Student: The target is a ParB/Sulfiredoxin domain-containing protein from Hyphomicrobiales, with this sequence: MANVDEINRLTALGLNVITAMDVAEGKLDEAFEVARAQEKRKVDIWCKGRKNIPVALTAIWDCDPANFYLAFDGDDPSDHASTDFILIDADVTDVGGRLTYAASRDKGPWHQRYKSKSCGIAYRWLHGRGVTPPLLGEYQGQVHIVGGMHRFHLAKHYGTTRMPFLVRRAELAAVMALIPSATDTANS

The starting design is a 65-residue minibinder: MSDAAFEAIVARLAPEFLLISQQDLREHVDRKFGDNLDDDEIDDAARRLYPRMGREYAALVRAAQ

A model of the two together, with the target as the first chain:
């Protein structure tokens, strides 16, 4: 357990206590986590102050393999090798038409339940910054969104017709078989 | 949120303690699981976790004395 003075310093920079503890113990990178926390604050302020939902929004995808670990919930770089993920490209309608029930939505991304998440993604895209492509998997003959559900549905809402996705190497064949328009970007 | 989905979160968060607020738990749940949860689910998880973390913290403090 890290000392209280270091935790207090880190929380003063904007980290919550759990993240501050992990940074103080060397489990997380301070500069990265401080930047993430500062962005979250800016997003929250921006979201609170906005009068209107964006009329237009262009999805921007971060396809840097160093960042692919961010596609899987809650993991840090030490939990995943970037080589475990394969980048594919596919039509939004093909993916959206084959989703598991759990990955499907009957409400738009600006519905009160999703607005906070959509704001975070929209903030990044409006400032010219990318987000990691959604991670797909196969479940009982359907396509599941393992991570990035909010990113997928926001992009779809604003008219994205084709986009990148991530797939774990072990699931690549199964996912590609489900999605007719899918191409492995290394082979397209 | 279903009880099963909540218990899956608990199993992955159990080692976290110290002077953790409900807001800290909310932000942690959001970081760990938020890609596929909506705001209501994240709020619910934090609200249900907070009393459990408080009891775990109190037990650890007593054991350390």
């Amino acid at each position: 357990m890290a000392n209280v003075d270091e935790i207090n310093r880190l929380t003063a920079l904007g980290l919550n206590v759990i993240t501050a503890m992990d940074v103080a113990e060397g489990k997380l990178d301070e500069a990265f986590e401080v930047a993430r926390a500062q962005e979250k604050r800016k997003v929250d302020i921006w979201c609170k102050g906005r009068k209107n939902i964006p009329v237009a929004l262009t999805a921007i995808w971060d396809c840097d393999p160093a960042n692919f670990y961010l596609a899987f919930d809650g993991d840090d770089p030490s939990d995943h090798a970037s080589t475990d993920f394969i980048l594919i490209d596919a039509d939004v309608t093909d993916v959206g038409g084959r989703l598991t029930y759990a990955a499907s939505r009957d409400k738009g991304p600006w519905h009160q339940r999703y607005k906070s998440k959509s704001c975070g993604i929209a903030y990044r895209w409006l400032h010219g910054r990318g987000v990691t492509p959604p991670l797909l998997g196969e479940y009982q003959g359907q396509v599941h969104i393992v991570g990035g559900m909010h990113r997928f549905h926001l992009a779809k809402h604003y008219g994205t017709t084709r986009m990148p996705f991530l797939v774990r190497r072990a699931e690549l064949a199964a996912v590609m078989a489900l999605i007719p328009s899918a191409t492995d970007t290394a082979n397209s | 949120m279903s009880d099963a989905a909540f218990e899956a979160i608990v199993a992955r968060l159990a080692p976290e303690f110290l002077l953790i607020s409900q807001q800290d738990l909310r932000e942690h749940v959001d970081r760990k699981f938020g890609d596929n949860l909506d705001d209501d689910e994240i709020d619910d998880a934090a609200r249900r976790l907070y009393p459990r973390m408080g009891r775990e913290y109190a037990a650890l403090v007593r054991a350390a004395q």

What is the site like?

Tutor: The target's helices offer nonpolar Val17, Ile18 and Met21, along with charged Glu33, Arg36, Lys117 and Arg151. There are also loops around Asp73 and Arg113, and a strand from Ile145 to Gly147. All the structures and outcomes we discuss are computed predictions, not experimental measurements.

Student: What do G34A and N36D do in the binder's loop after helix 2?

Tutor: The candidate ranks worse than the start, which remains the template, our best design so far. The edits restrict a flexible backbone and add negative charge, but neither design is placed reliably on the target, so contacts cannot explain the result.

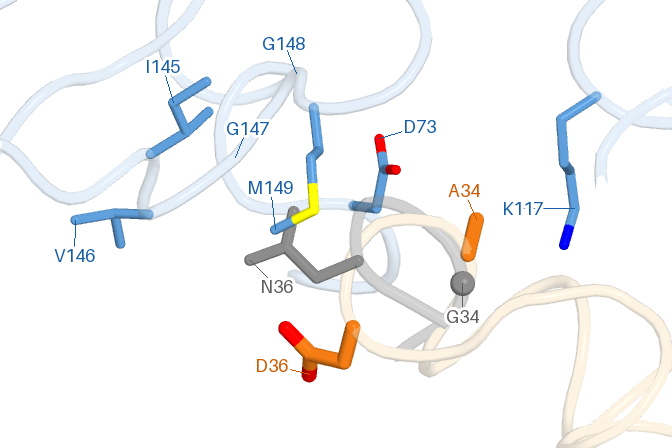
G34A and N36D near target Asp73, Lys117 and Ile145 to Met149, with old side chains gray, new ones orange and target residues blue. These views use one predicted model apiece and draw its polar contacts as dashes; the text counts only contacts that most of the models share.

Student: And D24E with R31G, in helix 2?

Tutor: Predicted affinity is lower. One edit lengthens an acid, while the other swaps arginine for glycine, which may loosen the helix. There is still no dependable binding geometry to consult.

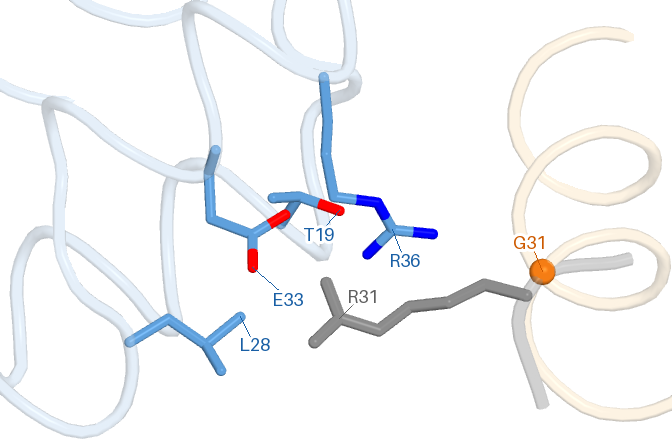
R31G with target Thr19, Leu28, Glu33 and Arg36.

Student: What about F17R and L18P, in the loop after helix 1?

Tutor: The ranking is essentially unchanged, so the template stays. Two hydrophobic residues give way to a charge and a rigid proline, and the binder's placement remains uncertain.

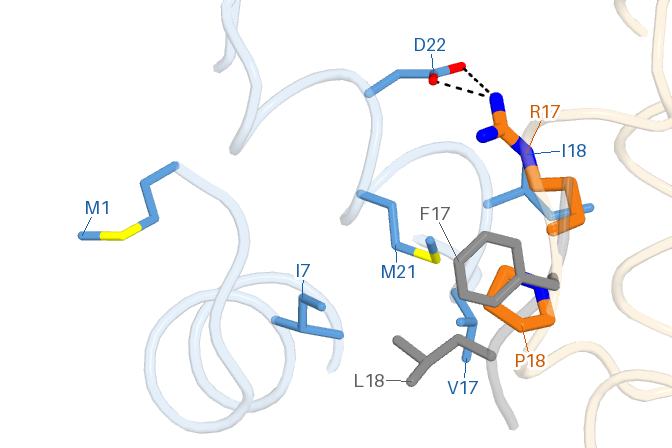
F17R and L18P with target residues including Ile7, Val17, Ile18 and Met21.

Student: How do L25Y in helix 2 and L37I in the following loop fare?

Tutor: They are predicted to impair binding. Tyrosine adds bulk and a hydroxyl, and isoleucine branches closer to the backbone, but without a trustworthy complex the cause is unclear.

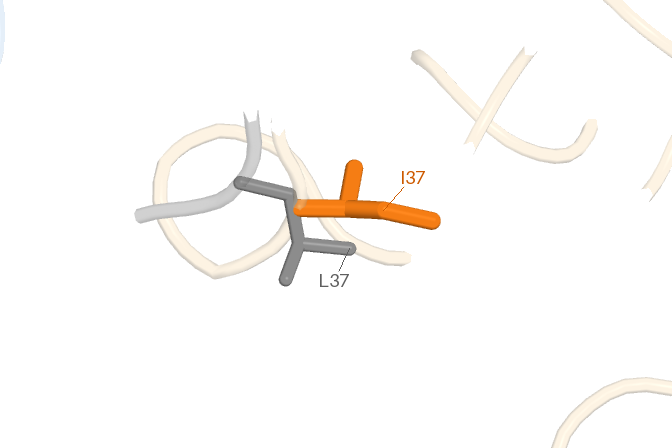
L37I, with no target residue near enough to draw.

Student: What happens with R12H in helix 1 and P51E in helix 3?

Tutor: Predicted binding is stronger, and this candidate becomes the template. The binder now adopts a defined position on the target, yet neither its His12 nor its Glu51 makes a consistent contact. The benefit seems indirect. Replacing proline might steady helix 3, although the two edits cannot be separated.

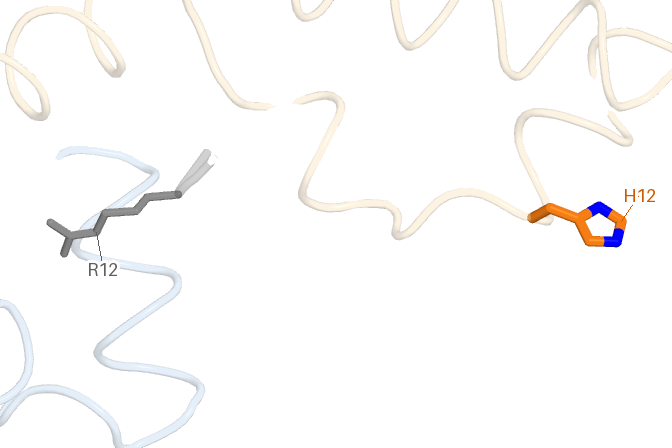
R12H, with the old binder laid onto the new pose and no target residue near enough to draw.

Student: From that template, what about E27D in helix 2 and D35N in the following loop?

Tutor: The pair is expected to reduce affinity. In the template, binder Glu27 hydrogen-bonds to target Asn16, while binder Asp35 forms a salt bridge with target Arg151 and bonds to the backbone of Gly148. The candidate has no reliable placement. A shorter acid may not reach Asn16, and neutral asparagine gives up the salt bridge, perhaps outweighing any relief from repulsion by target Asp73.

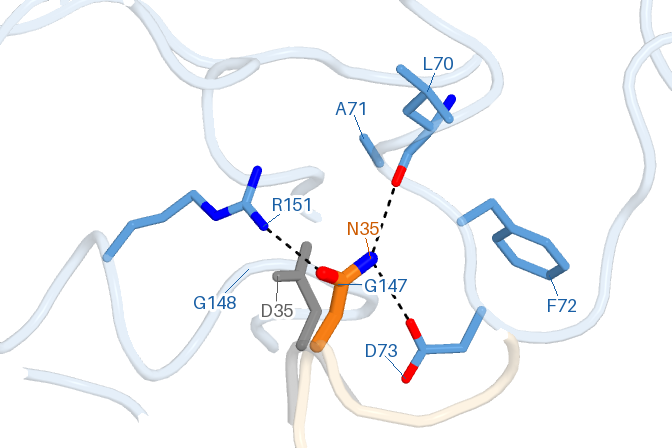
D35N with target residues including Asp73, Gly148 and Arg151.

Student: And K32H in helix 2 with L37H?

Tutor: This candidate ranks worse. Binder Lys32 pairs with target Asp79 in the template, and the backbone of binder Leu37 bonds to target His150. With the histidines, the docking becomes uncertain. Mostly neutral histidine is a poor partner for an acid, but losing the leucine could matter too.

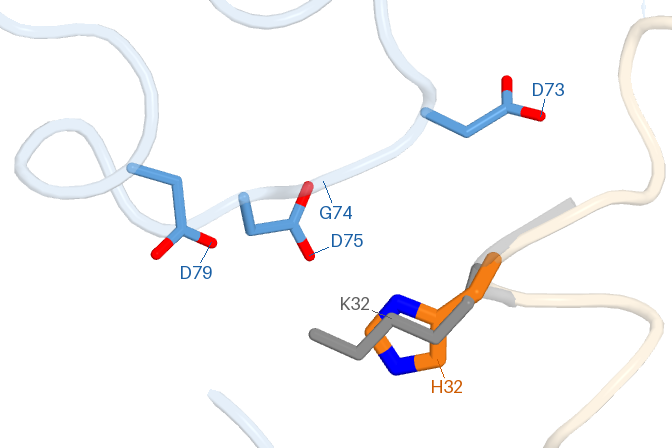
K32H with target Asp73, Gly74, Asp75 and Asp79.

Student: What comes of E27T and R31Q?

Tutor: Predicted binding is weaker. The template's Arg31 forms a salt bridge with target Glu33 and lies against target Arg36 despite their like charges. Glutamine cannot keep that ionic pairing, and threonine may be too short for target Asn16. Either could explain why the binder no longer settles in place.

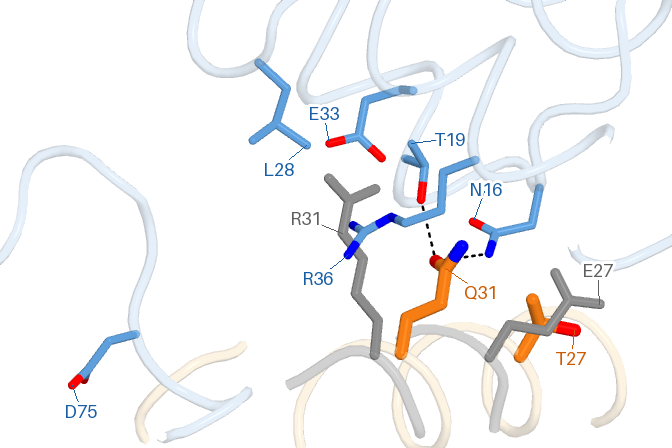
E27T and R31Q with target residues including Asn16, Glu33 and Arg36.

Student: How about E27K and D30G, both in helix 2?

Tutor: Predicted affinity is far lower, and no convincing complex emerges. Glycine removes the acid by which binder Asp30 pairs with target Lys117, and it may weaken the helix. Lysine meanwhile reverses the charge facing target Asn16. The blame cannot be divided between them.

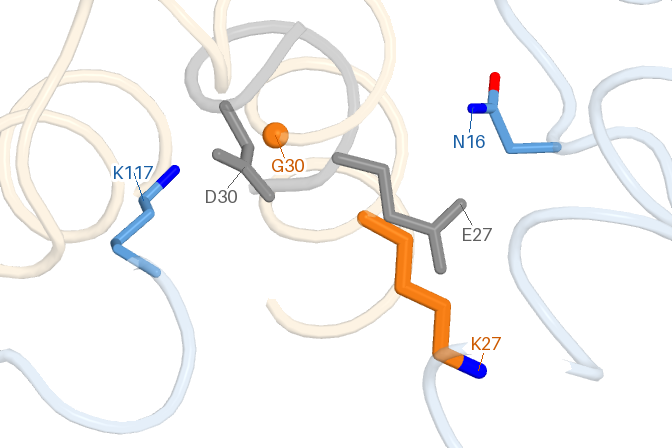
E27K and D30G laid onto the template's pose, with target Asn16 and Lys117.

Student: What do F17W and L18P do?

Tutor: The candidate ranks far better and becomes the template. Neither position holds a steady target contact before or after. Elsewhere, binder Leu13 and Leu25 now pack against target Ile18, and binder Lys32 gains a backbone-to-backbone hydrogen bond with target Gly74. Binder Glu16 and Leu19 leave target Ile7, and Leu19 also loses its packing against target Val17.

The loop may be reshaped so that both helices cover the hydrophobic Ile18. The same proline brings no gain alongside F17R, but that is on a different template, so tryptophan cannot take sole credit.

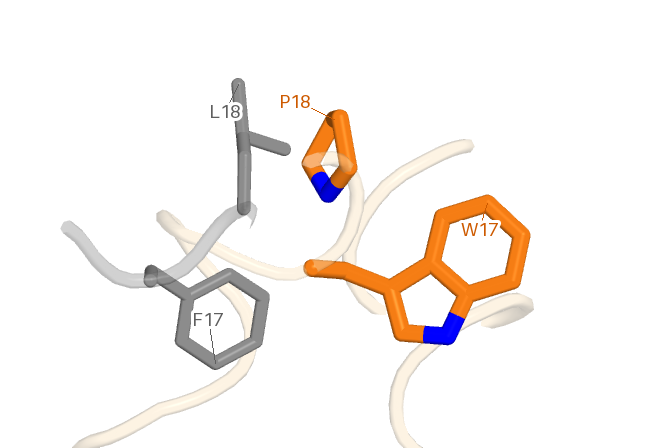
F17W and L18P, with the old binder laid onto the new pose and no target residue near enough to draw.

Student: And K32W with F33V, at the end of helix 2?

Tutor: These are predicted to improve binding, and both join the template. Binder Trp32 keeps the backbone bond to target Gly74 and rests against target Leu28, whereas the lysine rests against Gly74. Binder position 33 only grazes the target, at Gly74 before and Asp73 after. Binder Asp35 gains a backbone hydrogen bond to target Asp73, and binder Asp39 shifts its bond from the side chain of target Ser116 to its backbone. An aromatic ring against leucine is a plausible benefit, though valine may contribute.

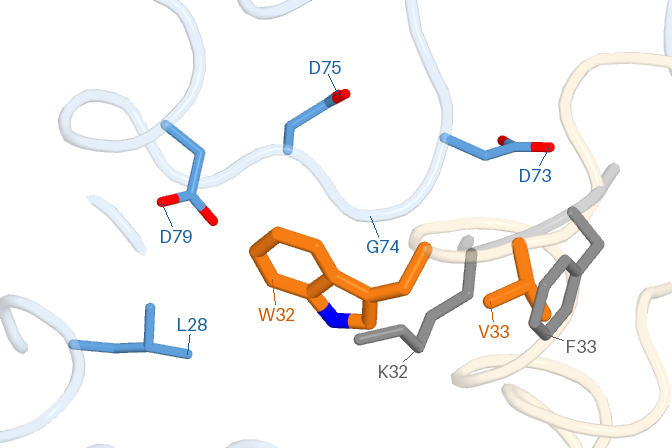
K32W and F33V with target residues including Leu28, Asp73 and Gly74.

Student: What about the loop edits E16D and L37A?

Tutor: Predicted binding is much weaker. The edited positions do not explain it: binder residue 16 still touches target Met21, and the backbone of residue 37 still bonds to target His150. Binder Trp32 even gains contact with target Pro77. However, binder Asp39 loses its bonds to the backbones of target Arg113 and Ser116, so perhaps leucine helps position the start of helix 3.

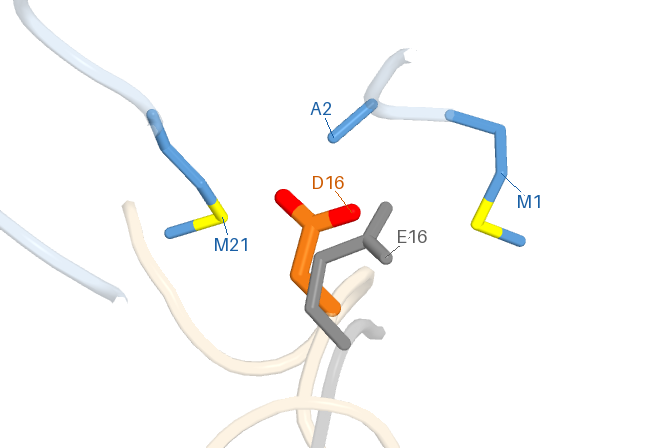
E16D with target Met1, Ala2 and Met21.

Student: What follows from L19K, in the loop after helix 1, and I42F in helix 3?

Tutor: They are expected to reduce affinity sharply. In the template, binder Leu19 only brushes target Ala2 and Val17, and binder Ile42 just reaches target Lys117. Such light contacts hardly explain why the candidate loses its defined placement. A charge near nonpolar residues may be costly, or the bulkier ring may disturb the binder's own packing.

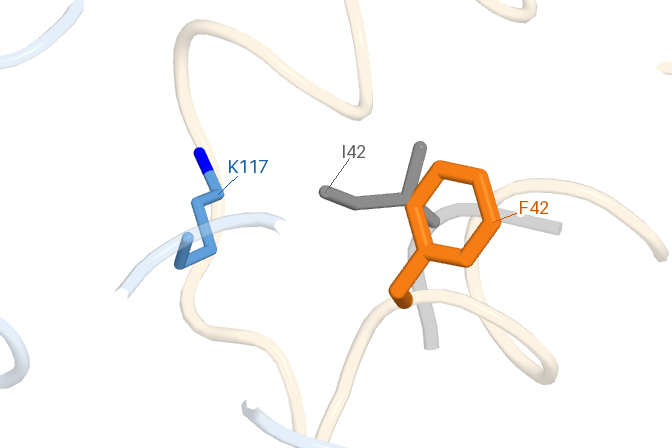
I42F laid onto the template's pose, with target Lys117.

Student: How do E16S and D30M compare with the template?

Tutor: Predicted affinity is about the same, and the edits are not kept. Binder Ser16 still touches target Met21. Binder Met30 trades the salt bridge with target Lys117 for packing and a backbone hydrogen bond to that lysine, while binder Asp39 adds a bond to target Ser116. The new contacts may offset the lost charge pair.

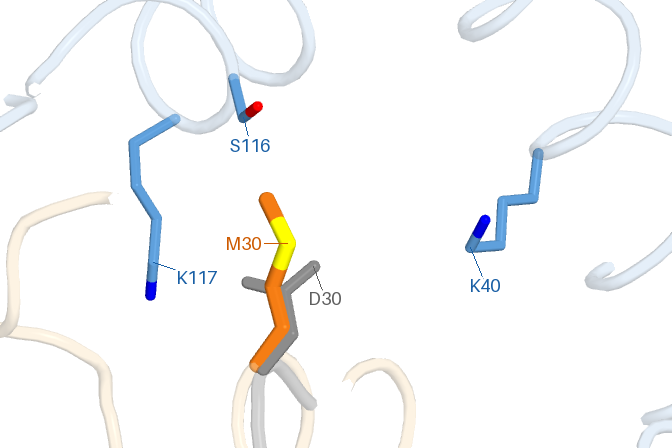
D30M with target Lys40, Ser116 and Lys117.

Student: And W32A with N36A?

Tutor: The candidate ranks far worse and has no dependable position on the target. Alanine removes the ring that binder Trp32 lays against target Leu28. It also removes the amide of binder Asn36, which hydrogen-bonds to the backbones of target Ile145, Val146, Gly148 and Met149. A methyl group can fill neither role, so both losses may count.

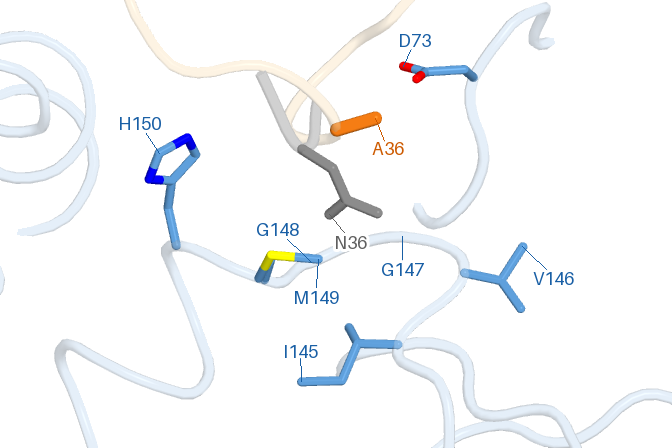
N36A laid onto the template's pose, with target Asp73 and Ile145 to His150.

Student: What do R31Y and N36V do?

Tutor: They are predicted to impair binding severely, and the docking again becomes uncertain. Tyrosine cannot keep binder Arg31's salt bridge with target Glu33, and valine's side chain offers no hydrogen bonds to the target backbone. Every candidate that replaces binder Asn36 fares worse, which suggests its amide matters, though each carries a second edit.

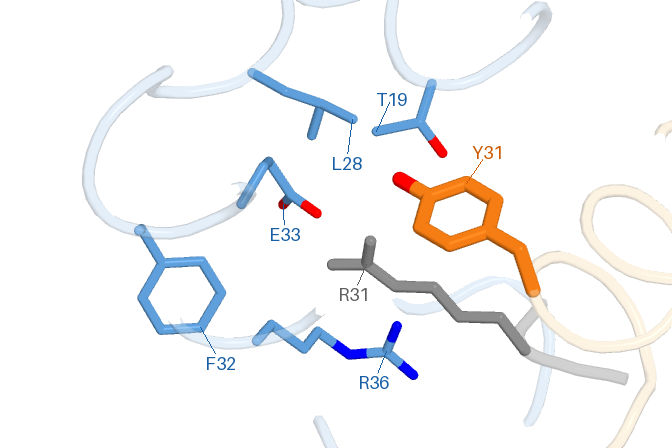
R31Y laid onto the template's pose, with target residues including Leu28, Glu33 and Arg36.

Student: Which design is best overall?

Tutor: It carries R12H, F17W, L18P, K32W, F33V and P51E. It ranks far better than the start and has a confidently predicted interface. Its sequence is: MSDAAFEAIVAHLAPEWPLISQQDLREHVDRWVGDNLDDDEIDDAARRLYERMGREYAALVRAAQ

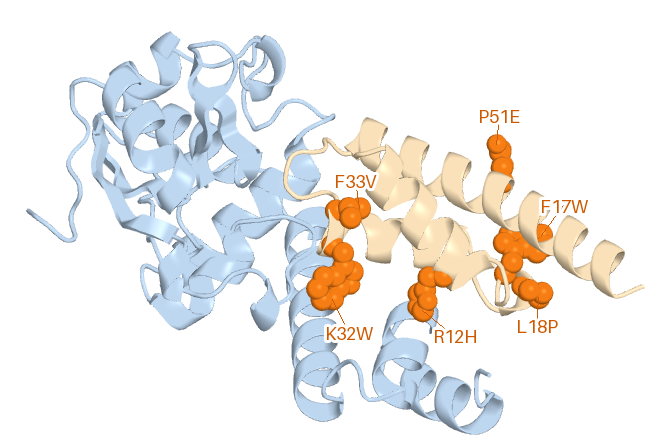
The whole final complex, with the target pale blue, the binder pale orange and the side chains that differ from the start as orange spheres.

Student: What does this target want from a binder?

Tutor: The predictions favor nonpolar cover for target Ile18 and Met21, supplied by binder Leu13, Ile20 and Leu25. Along helix 2, they favor Asp24 bonding to the backbone of target Val17, a long acid at 27 for target Asn16, arginine at 31 for target Glu33, and a large aromatic at 32 against target Leu28. Position 30 seems able to meet target Lys117 with either aspartate or methionine.

Beyond that helix, they favor Gly34 in the binder's loop, an acid at 35 for target Arg151, asparagine at 36 for the target backbone around Gly148, leucine at 37, and Asp39 beside target Arg113 and Ser116. The binder pairs His12 with Glu51 and Trp17 with Pro18 appear to help indirectly.

They disfavor glycine within helix 2, shortening or reversing the acid at 27, neutralizing 31 or 35, replacing Asn36 or Leu37, and combining Lys19 with Phe42. Because the edits come in pairs, each preference for a single position remains an inference.